Substitutions in a minibinder against acyl-CoA thioesterase

The starting design was a 65-residue minibinder that laid two helices and a long loop against the target, an acyl-CoA thioesterase. The structures and binding effects described here are computed estimates, not measurements.

Target: MSARELTLQFLAEPADVNFGGKVHGGMVMKWIDQAGYACAAGWCGGYAVTVYVGGIRFLRPIQIGQLVEVHAKVIHTGTTSMHLAVDVYSRHPTDPERRKTTHCIIIFVAMDEHGKPTPVPQWQPVSESDLQLQQYAKKLMALREELDKEMRQHM

Starting binder: DKAKEIAKKLAKEFAEYRLEKLKRRAKEHKLSDETYENILDIMINGPYSKNGFVSIDIPGDPYDQ

Backbone model:
Amino acid sequence: MSARELTLQFLAEPADVNFGGKVHGGMVMKWIDQAGYACAAGWCGGYAVTVYVGGIRFLRPIQIGQLVEVHAKVIHTGTTSMHLAVDVYSRHPTDPERRKTTHCIIIFVAMDEHGKPTPVPQWQPVSESDLQLQQYAKKLMALREELDKEMRQHM
Amino acid sequence: DKAKEIAKKLAKEFAEYRLEKLKRRAKEHKLSDETYENILDIMINGPYSKNGFVSIDIPGDPYDQ
Repeated sequence: MSARELTLQFLAEPADVNFGGKVHGGMVMKWIDQAGYACAAGWCGGYAVTVYVGGIRFLRPIQIGQLVEVHAKVIHTGTTSMHLAVDVYSRHPTDPERRKTTHCIIIFVAMDEHGKPTPVPQWQPVSESDLQLQQYAKKLMALREELDKEMRQHM
Repeated sequence: DKAKEIAKKLAKEFAEYRLEKLKRRAKEHKLSDETYENILDIMINGPYSKNGFVSIDIPGDPYDQ
């Protein structure tokens, strides 16, 4: 019943670009949040807020007129949280091959009508690749804790 | 480290975007002050936001020329 994944598709427009005619990273992050929210809200059936974005890899620039695809999918659930992998692809509309331009993990927490965290449907990995994605999400959180600890020591 | 500076700037920009998004939702859905503050508390003080901000890790900006 609840959809595990969702894709947004659109053309990159002049308003999305930096000085050099390439989509700036801040805009890509907003697209990631939009796709992630739509996926997370569909999974939990209600409102959710972004609480973490990590593991972002900007692999390739995106140019005006390219067809952008933002794919979000649930790869791990806590009691009230949804961990999504988001991959951004682009291609010229006449090119049959897309190329991944950005990858990240984004975490949403479901909220009830009073703004309190509320339980979400639990996602169960079925395939071996889904198990590996779940482990990836868990490993990223462990690495994030290590990185945060390191940064605090240098603050 | 230039990568850390870029990540910090983008994290701040994204945090501002998310707060503005919450403010718009609060107005459009006429959220009570209590509901708004509950949501804001999770965003700022929840287990993922150890420095009072939503955490974001960016290994660099490949679009920086």

In the first helix, Phe14 rested on target Met29 and Val53, while Tyr17 and Lys21 engaged target Asp33. The second helix lay against target Tyr47, Val49 and Met111. In the loop, Tyr48 covered target Val51, Ile107 and Met141, and the chain then paired its backbone with the target's. Each variant was built on the best design so far, the incumbent.

For Arg18Gln with Gln65Trp, the predicted result was a gain in binding over the start. Arg18 had hydrogen-bonded to the backbone of target Thr50; glutamine packed there and bonded to target Asp33. Gln65 had only grazed the target, whereas the broad tryptophan ring lay on target Leu59, Arg60 and Pro61 and bonded to the Leu59 backbone. Either could have helped, and both were carried forward.

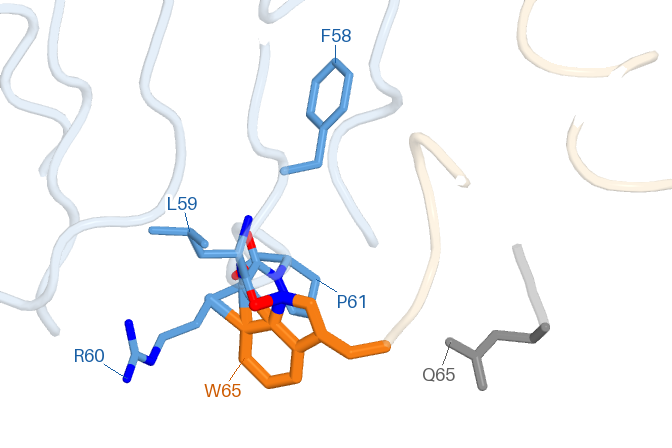
Gln65Trp by target Leu59, Arg60 and Pro61, with the old side chain gray, the new orange and the target blue. In every panel, a dashed line is a polar contact in that particular model; the text goes by what most predictions agree on, which may be fewer bonds.

Predicted affinity after Tyr17Asn and Asn38Ser stood far below the incumbent's, and no reliable pose emerged. Tyr17 had packed on target Lys30 and bonded to Asp33, while Asn38 had bonded to the backbone of target His114. Both replacements were shorter and perhaps could not span those gaps.

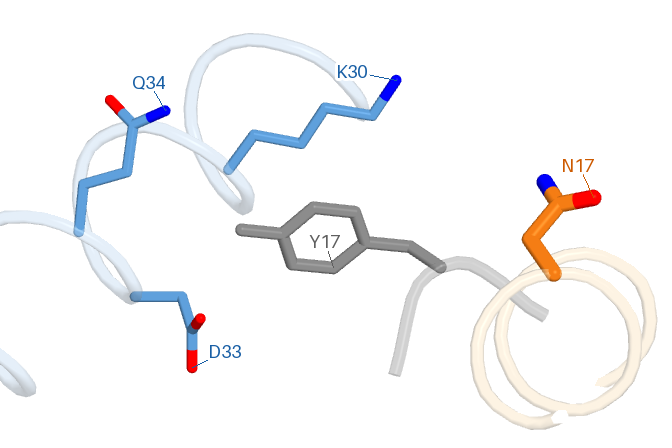
Tyr17Asn laid onto the earlier pose, by target Lys30, Asp33 and Gln34.

Relative to the incumbent, Arg25Trp with Ile39Gln seemed to disfavor complex formation in the model. Tryptophan packed on target Tyr47, as arginine had. Glutamine exchanged isoleucine's contact with target Val49 for Met111, and a polar amide may have suited that greasy patch poorly.

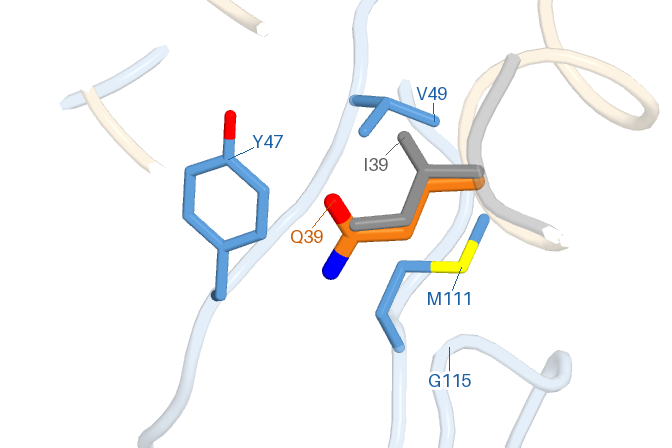
Ile39Gln among target Tyr47, Val49, Met111 and Gly115.

If tested, Thr35Leu with Trp65Glu would be expected to come out far behind the incumbent. Leucine kept threonine's contact with target His114, but glutamate made no lasting contact where tryptophan had covered target Leu59 through Pro61. Losing the ring was the likelier cause.

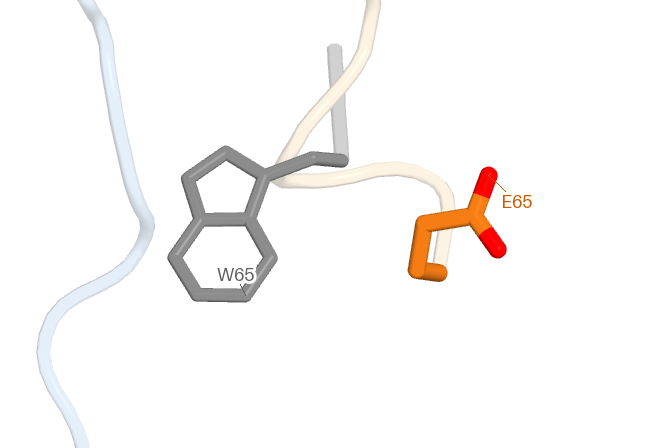
Trp65Glu, with the old binder laid onto the new pose and no target residue close enough to draw.

The computed result for Tyr17Leu with Ser55Tyr was a large loss in binding. The pose shifted and neither new residue held the target. Leucine could not replace the Tyr17 bond to target Asp33, and tyrosine may have been too bulky where Ser55 had paired its backbone with target Val53.

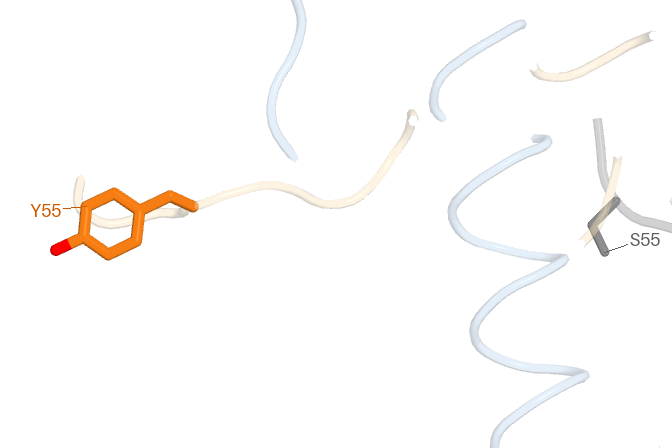
Ser55Tyr, with the old binder laid onto the new pose and no target residue within drawing range.

With Lys21Arg and Tyr48Ser, modelled affinity fell well below the incumbent's. Arginine preserved the salt bridge to target Asp33. Tyr48 had nestled among target Val51, Ile107, Val109 and Met141 and bonded to Ser81, whereas serine found no stable contact. Vacating that largely hydrophobic site probably did most of the damage.

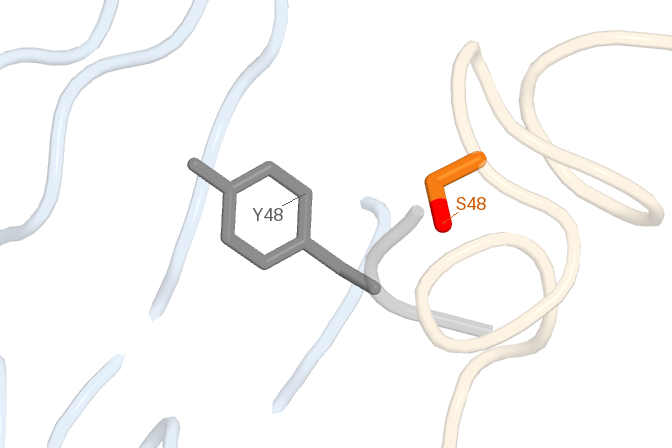
Tyr48Ser, with the old binder laid onto the new pose and no target residue near enough to show.

Arg25Trp with Lys50Tyr appeared, in the prediction, to strongly disfavor the complex. Arg25 had rested on target Tyr47, and Lys50 on target Arg144 and Asp148. The variant could not be placed with confidence, so there were no new contacts to explain the loss.

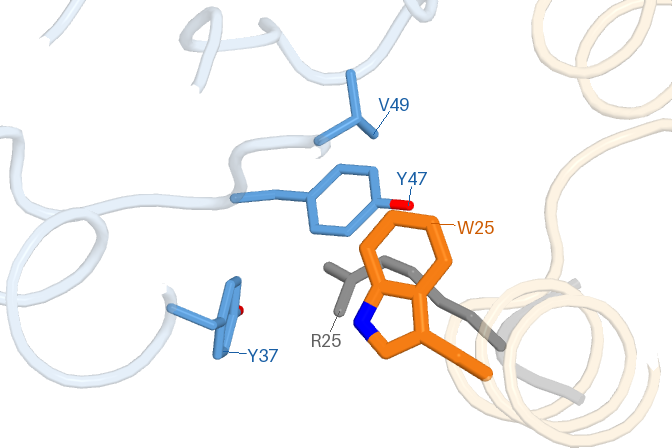
Arg25Trp laid onto the earlier pose, by target Tyr37, Tyr47 and Val49.

Lys50Tyr with Pro62Leu was expected to finish about level with the incumbent, which stayed. Tyrosine took over lysine's packing on target Arg144 and Asp148, and leucine replaced proline against target Phe58. Tyr50 was thus tolerable here, suggesting that the preceding loss involved Trp25 or the combination.

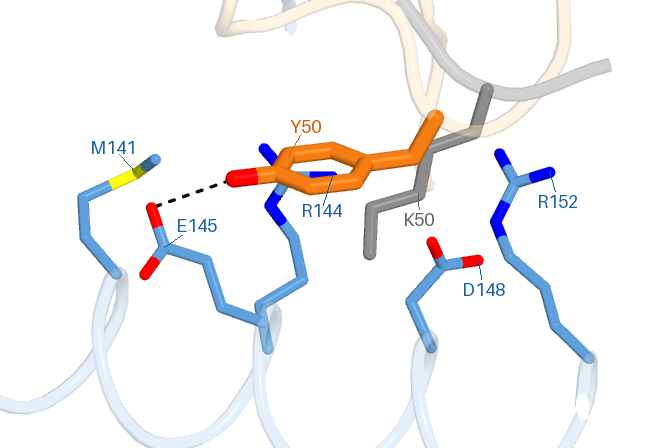
Lys50Tyr near target Arg144, Asp148 and Arg152.

For Leu10Asn with Phe14Asn, the prediction was a loss in binding. Leu10 had packed on target Gly25 and Phe58, and Phe14 on target Met29, Asp33, Thr50 and Val53. The small polar asparagines only brushed this surface, presumably giving up hydrophobic burial.

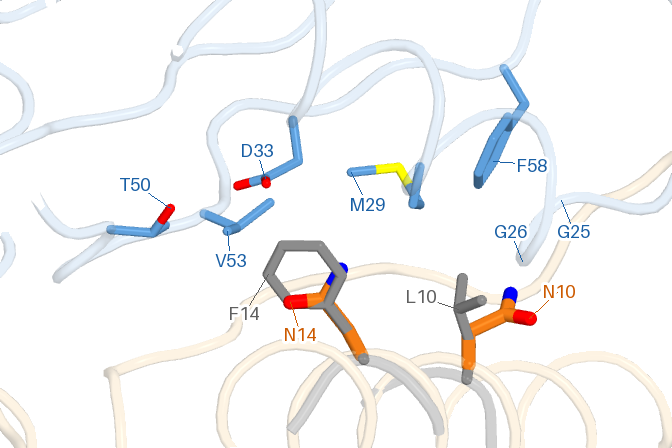
Leu10Asn and Phe14Asn opposite target Gly25, Met29, Val53 and Phe58.

Computed affinity after Leu10Phe and Ile42Leu lay below the incumbent's. Phenylalanine kept leucine's partners, while Leu42 retained target Met111 and traded Pro117 for Val51 and Val109. Binder Ile39 lost target Tyr47, and binder Lys50 came near the like-charged target Arg152, but the contacts gave no clear cause.

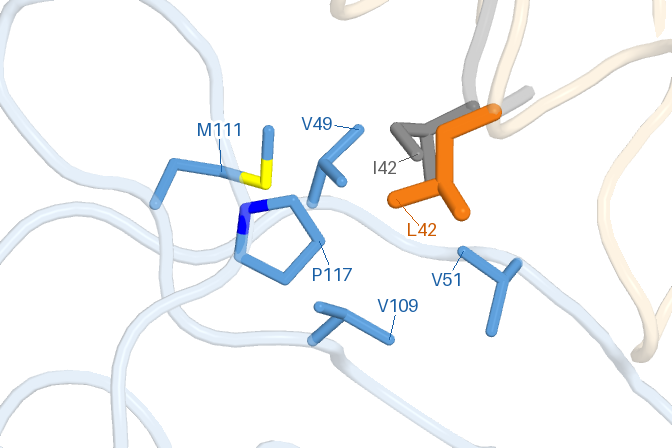
Ile42Leu among target Val51, Val109, Met111 and Pro117.

Tyr17Leu with Ile58Phe seemed to make the modelled complex less favorable. The new phenylalanine packed on target Phe58, where isoleucine had only skimmed target Ile56. Leu17 still reached target Lys30 but lacked the hydroxyl that had bonded to Asp33, a loss that may have outweighed the added packing.

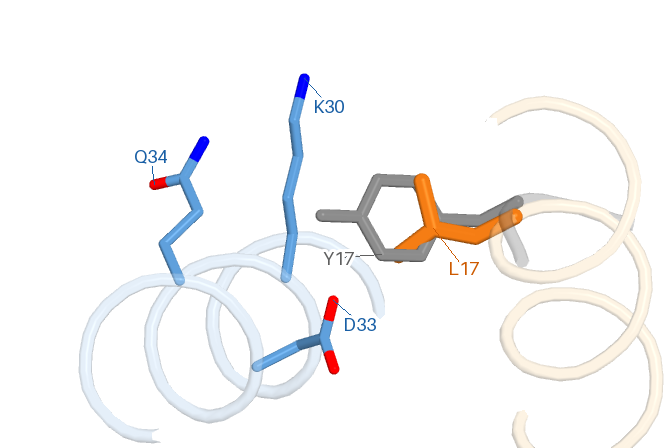
Tyr17Leu beside target Lys30, Asp33 and Gln34.

In a test, Lys21Phe with Lys50Ile would be predicted to trail the incumbent badly. No dependable pose was found. The pair removed the positive charges facing target Asp33 and Asp148; since an uncharged residue had been tolerated at 50, the Lys21 salt bridge was the stronger suspect.

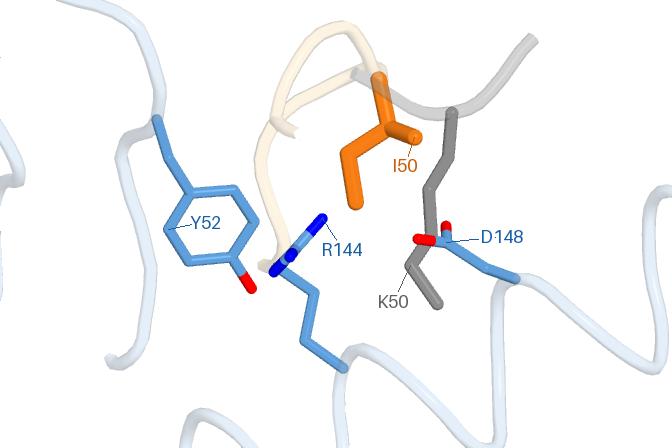
Lys50Ile laid onto the earlier pose, near target Tyr52, Arg144 and Asp148.

Binding of the Lys21Met and Arg25Lys variant was computed to be much weaker than the incumbent's. Lys25 maintained the packing on target Tyr47. Methionine, close to lysine in length but uncharged, lost hold of target Asp33, again implicating the salt bridge.

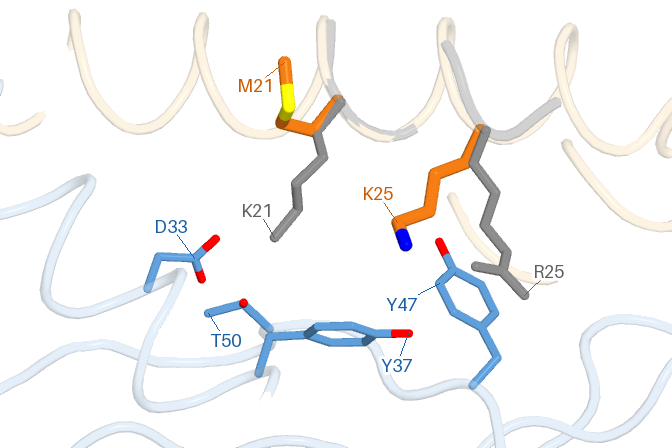
Lys21Met and Arg25Lys near target Asp33, Tyr37 and Tyr47.

Predicted affinity after Pro59Tyr and Pro62Leu stood roughly level with the incumbent's, and neither was kept. Pro59 had packed on target Ile56; tyrosine lay on target Gly55 and, having the amide hydrogen that proline lacks, could pair backbones with Ile56. Leu62 again met target Phe58. Packing lost by binder Ile39 may have offset the new bond.

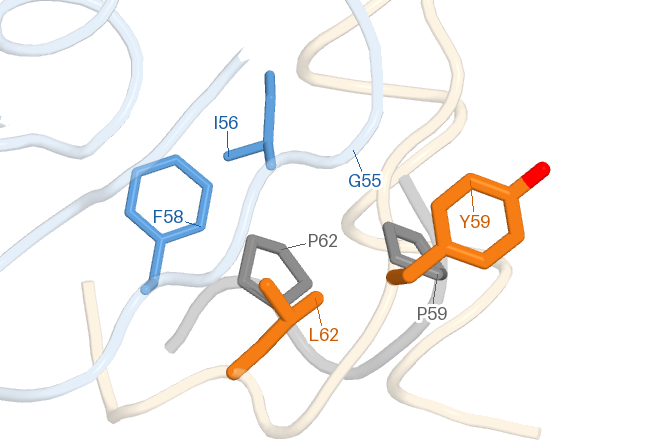
Pro59Tyr and Pro62Leu by target Gly55, Ile56 and Phe58.

Lys21His with Arg25Met looked far less favorable for complex formation in the model. Methionine stayed on target Tyr47, but histidine, shorter than lysine and mostly neutral, abandoned target Asp33 and merely grazed Tyr47. Fresh packing by binder Trp65 apparently could not compensate.

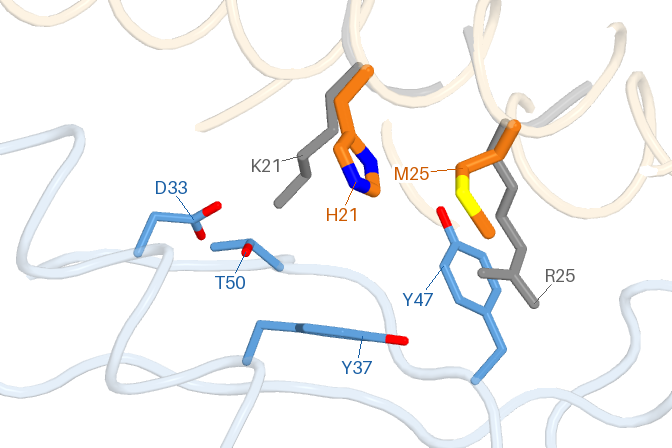
Lys21His and Arg25Met near target Asp33, Tyr37 and Tyr47.

Ile42Thr with Phe53Met was expected to come out ahead of the incumbent. Threonine, branched like isoleucine but smaller, kept target Met111 and exchanged Pro117 for Val109. Phe53 had made no persistent contact, whereas methionine packed on target Val51 and paired its backbone with target Val53. Its flexibility may have helped the loop settle, though the contributions were not separated. Both substitutions were kept.

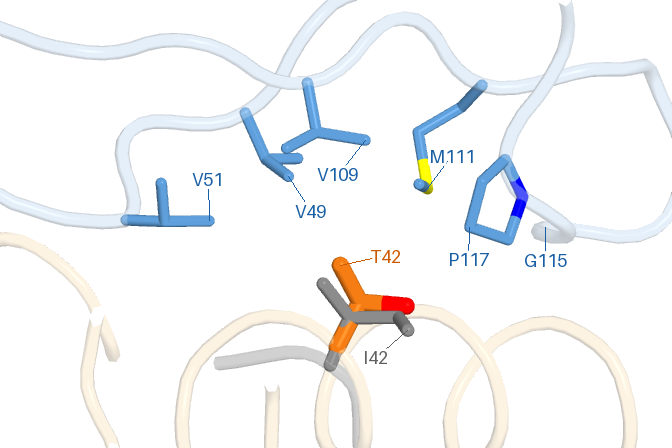
Ile42Thr among target Val109, Met111 and Pro117.

The best design overall carried Arg18Gln, Ile42Thr, Phe53Met and Gln65Trp. It was predicted to bind far better than the start, with a confidently modelled interface in which Trp65 now lay on target Phe58 and Pro61.

Final binder: DKAKEIAKKLAKEFAEYQLEKLKRRAKEHKLSDETYENILDTMINGPYSKNGMVSIDIPGDPYDW

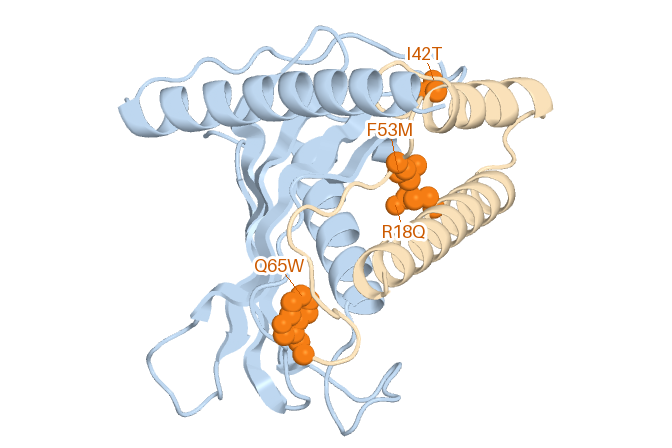
The final complex, with the target pale blue, the binder pale orange and the substituted side chains as orange spheres.

Although substitutions always came in pairs, the predictions favored a consistent picture. Target Asp33 called for a positive charge at binder position 21 and a long hydrogen-bond donor such as tyrosine at 17, with Gln18 bonding alongside. Hydrophobic residues at 10 and 14 suited the surface around target Met29, and isoleucine at 39 suited target Tyr47 and Val49. Tyrosine at 48 filled the site around target Val51 and Ile107, and tryptophan at 65 covered the loop near target Pro61. Thr42 and Met53 were favored together, as was keeping a small residue at 55 where the backbones paired. Positions 50, 59 and 62 looked more tolerant. The changes to avoid were neutralizing Lys21, putting small or polar side chains in place of the large aromatic ones, and probably adding bulk at 25 or 55.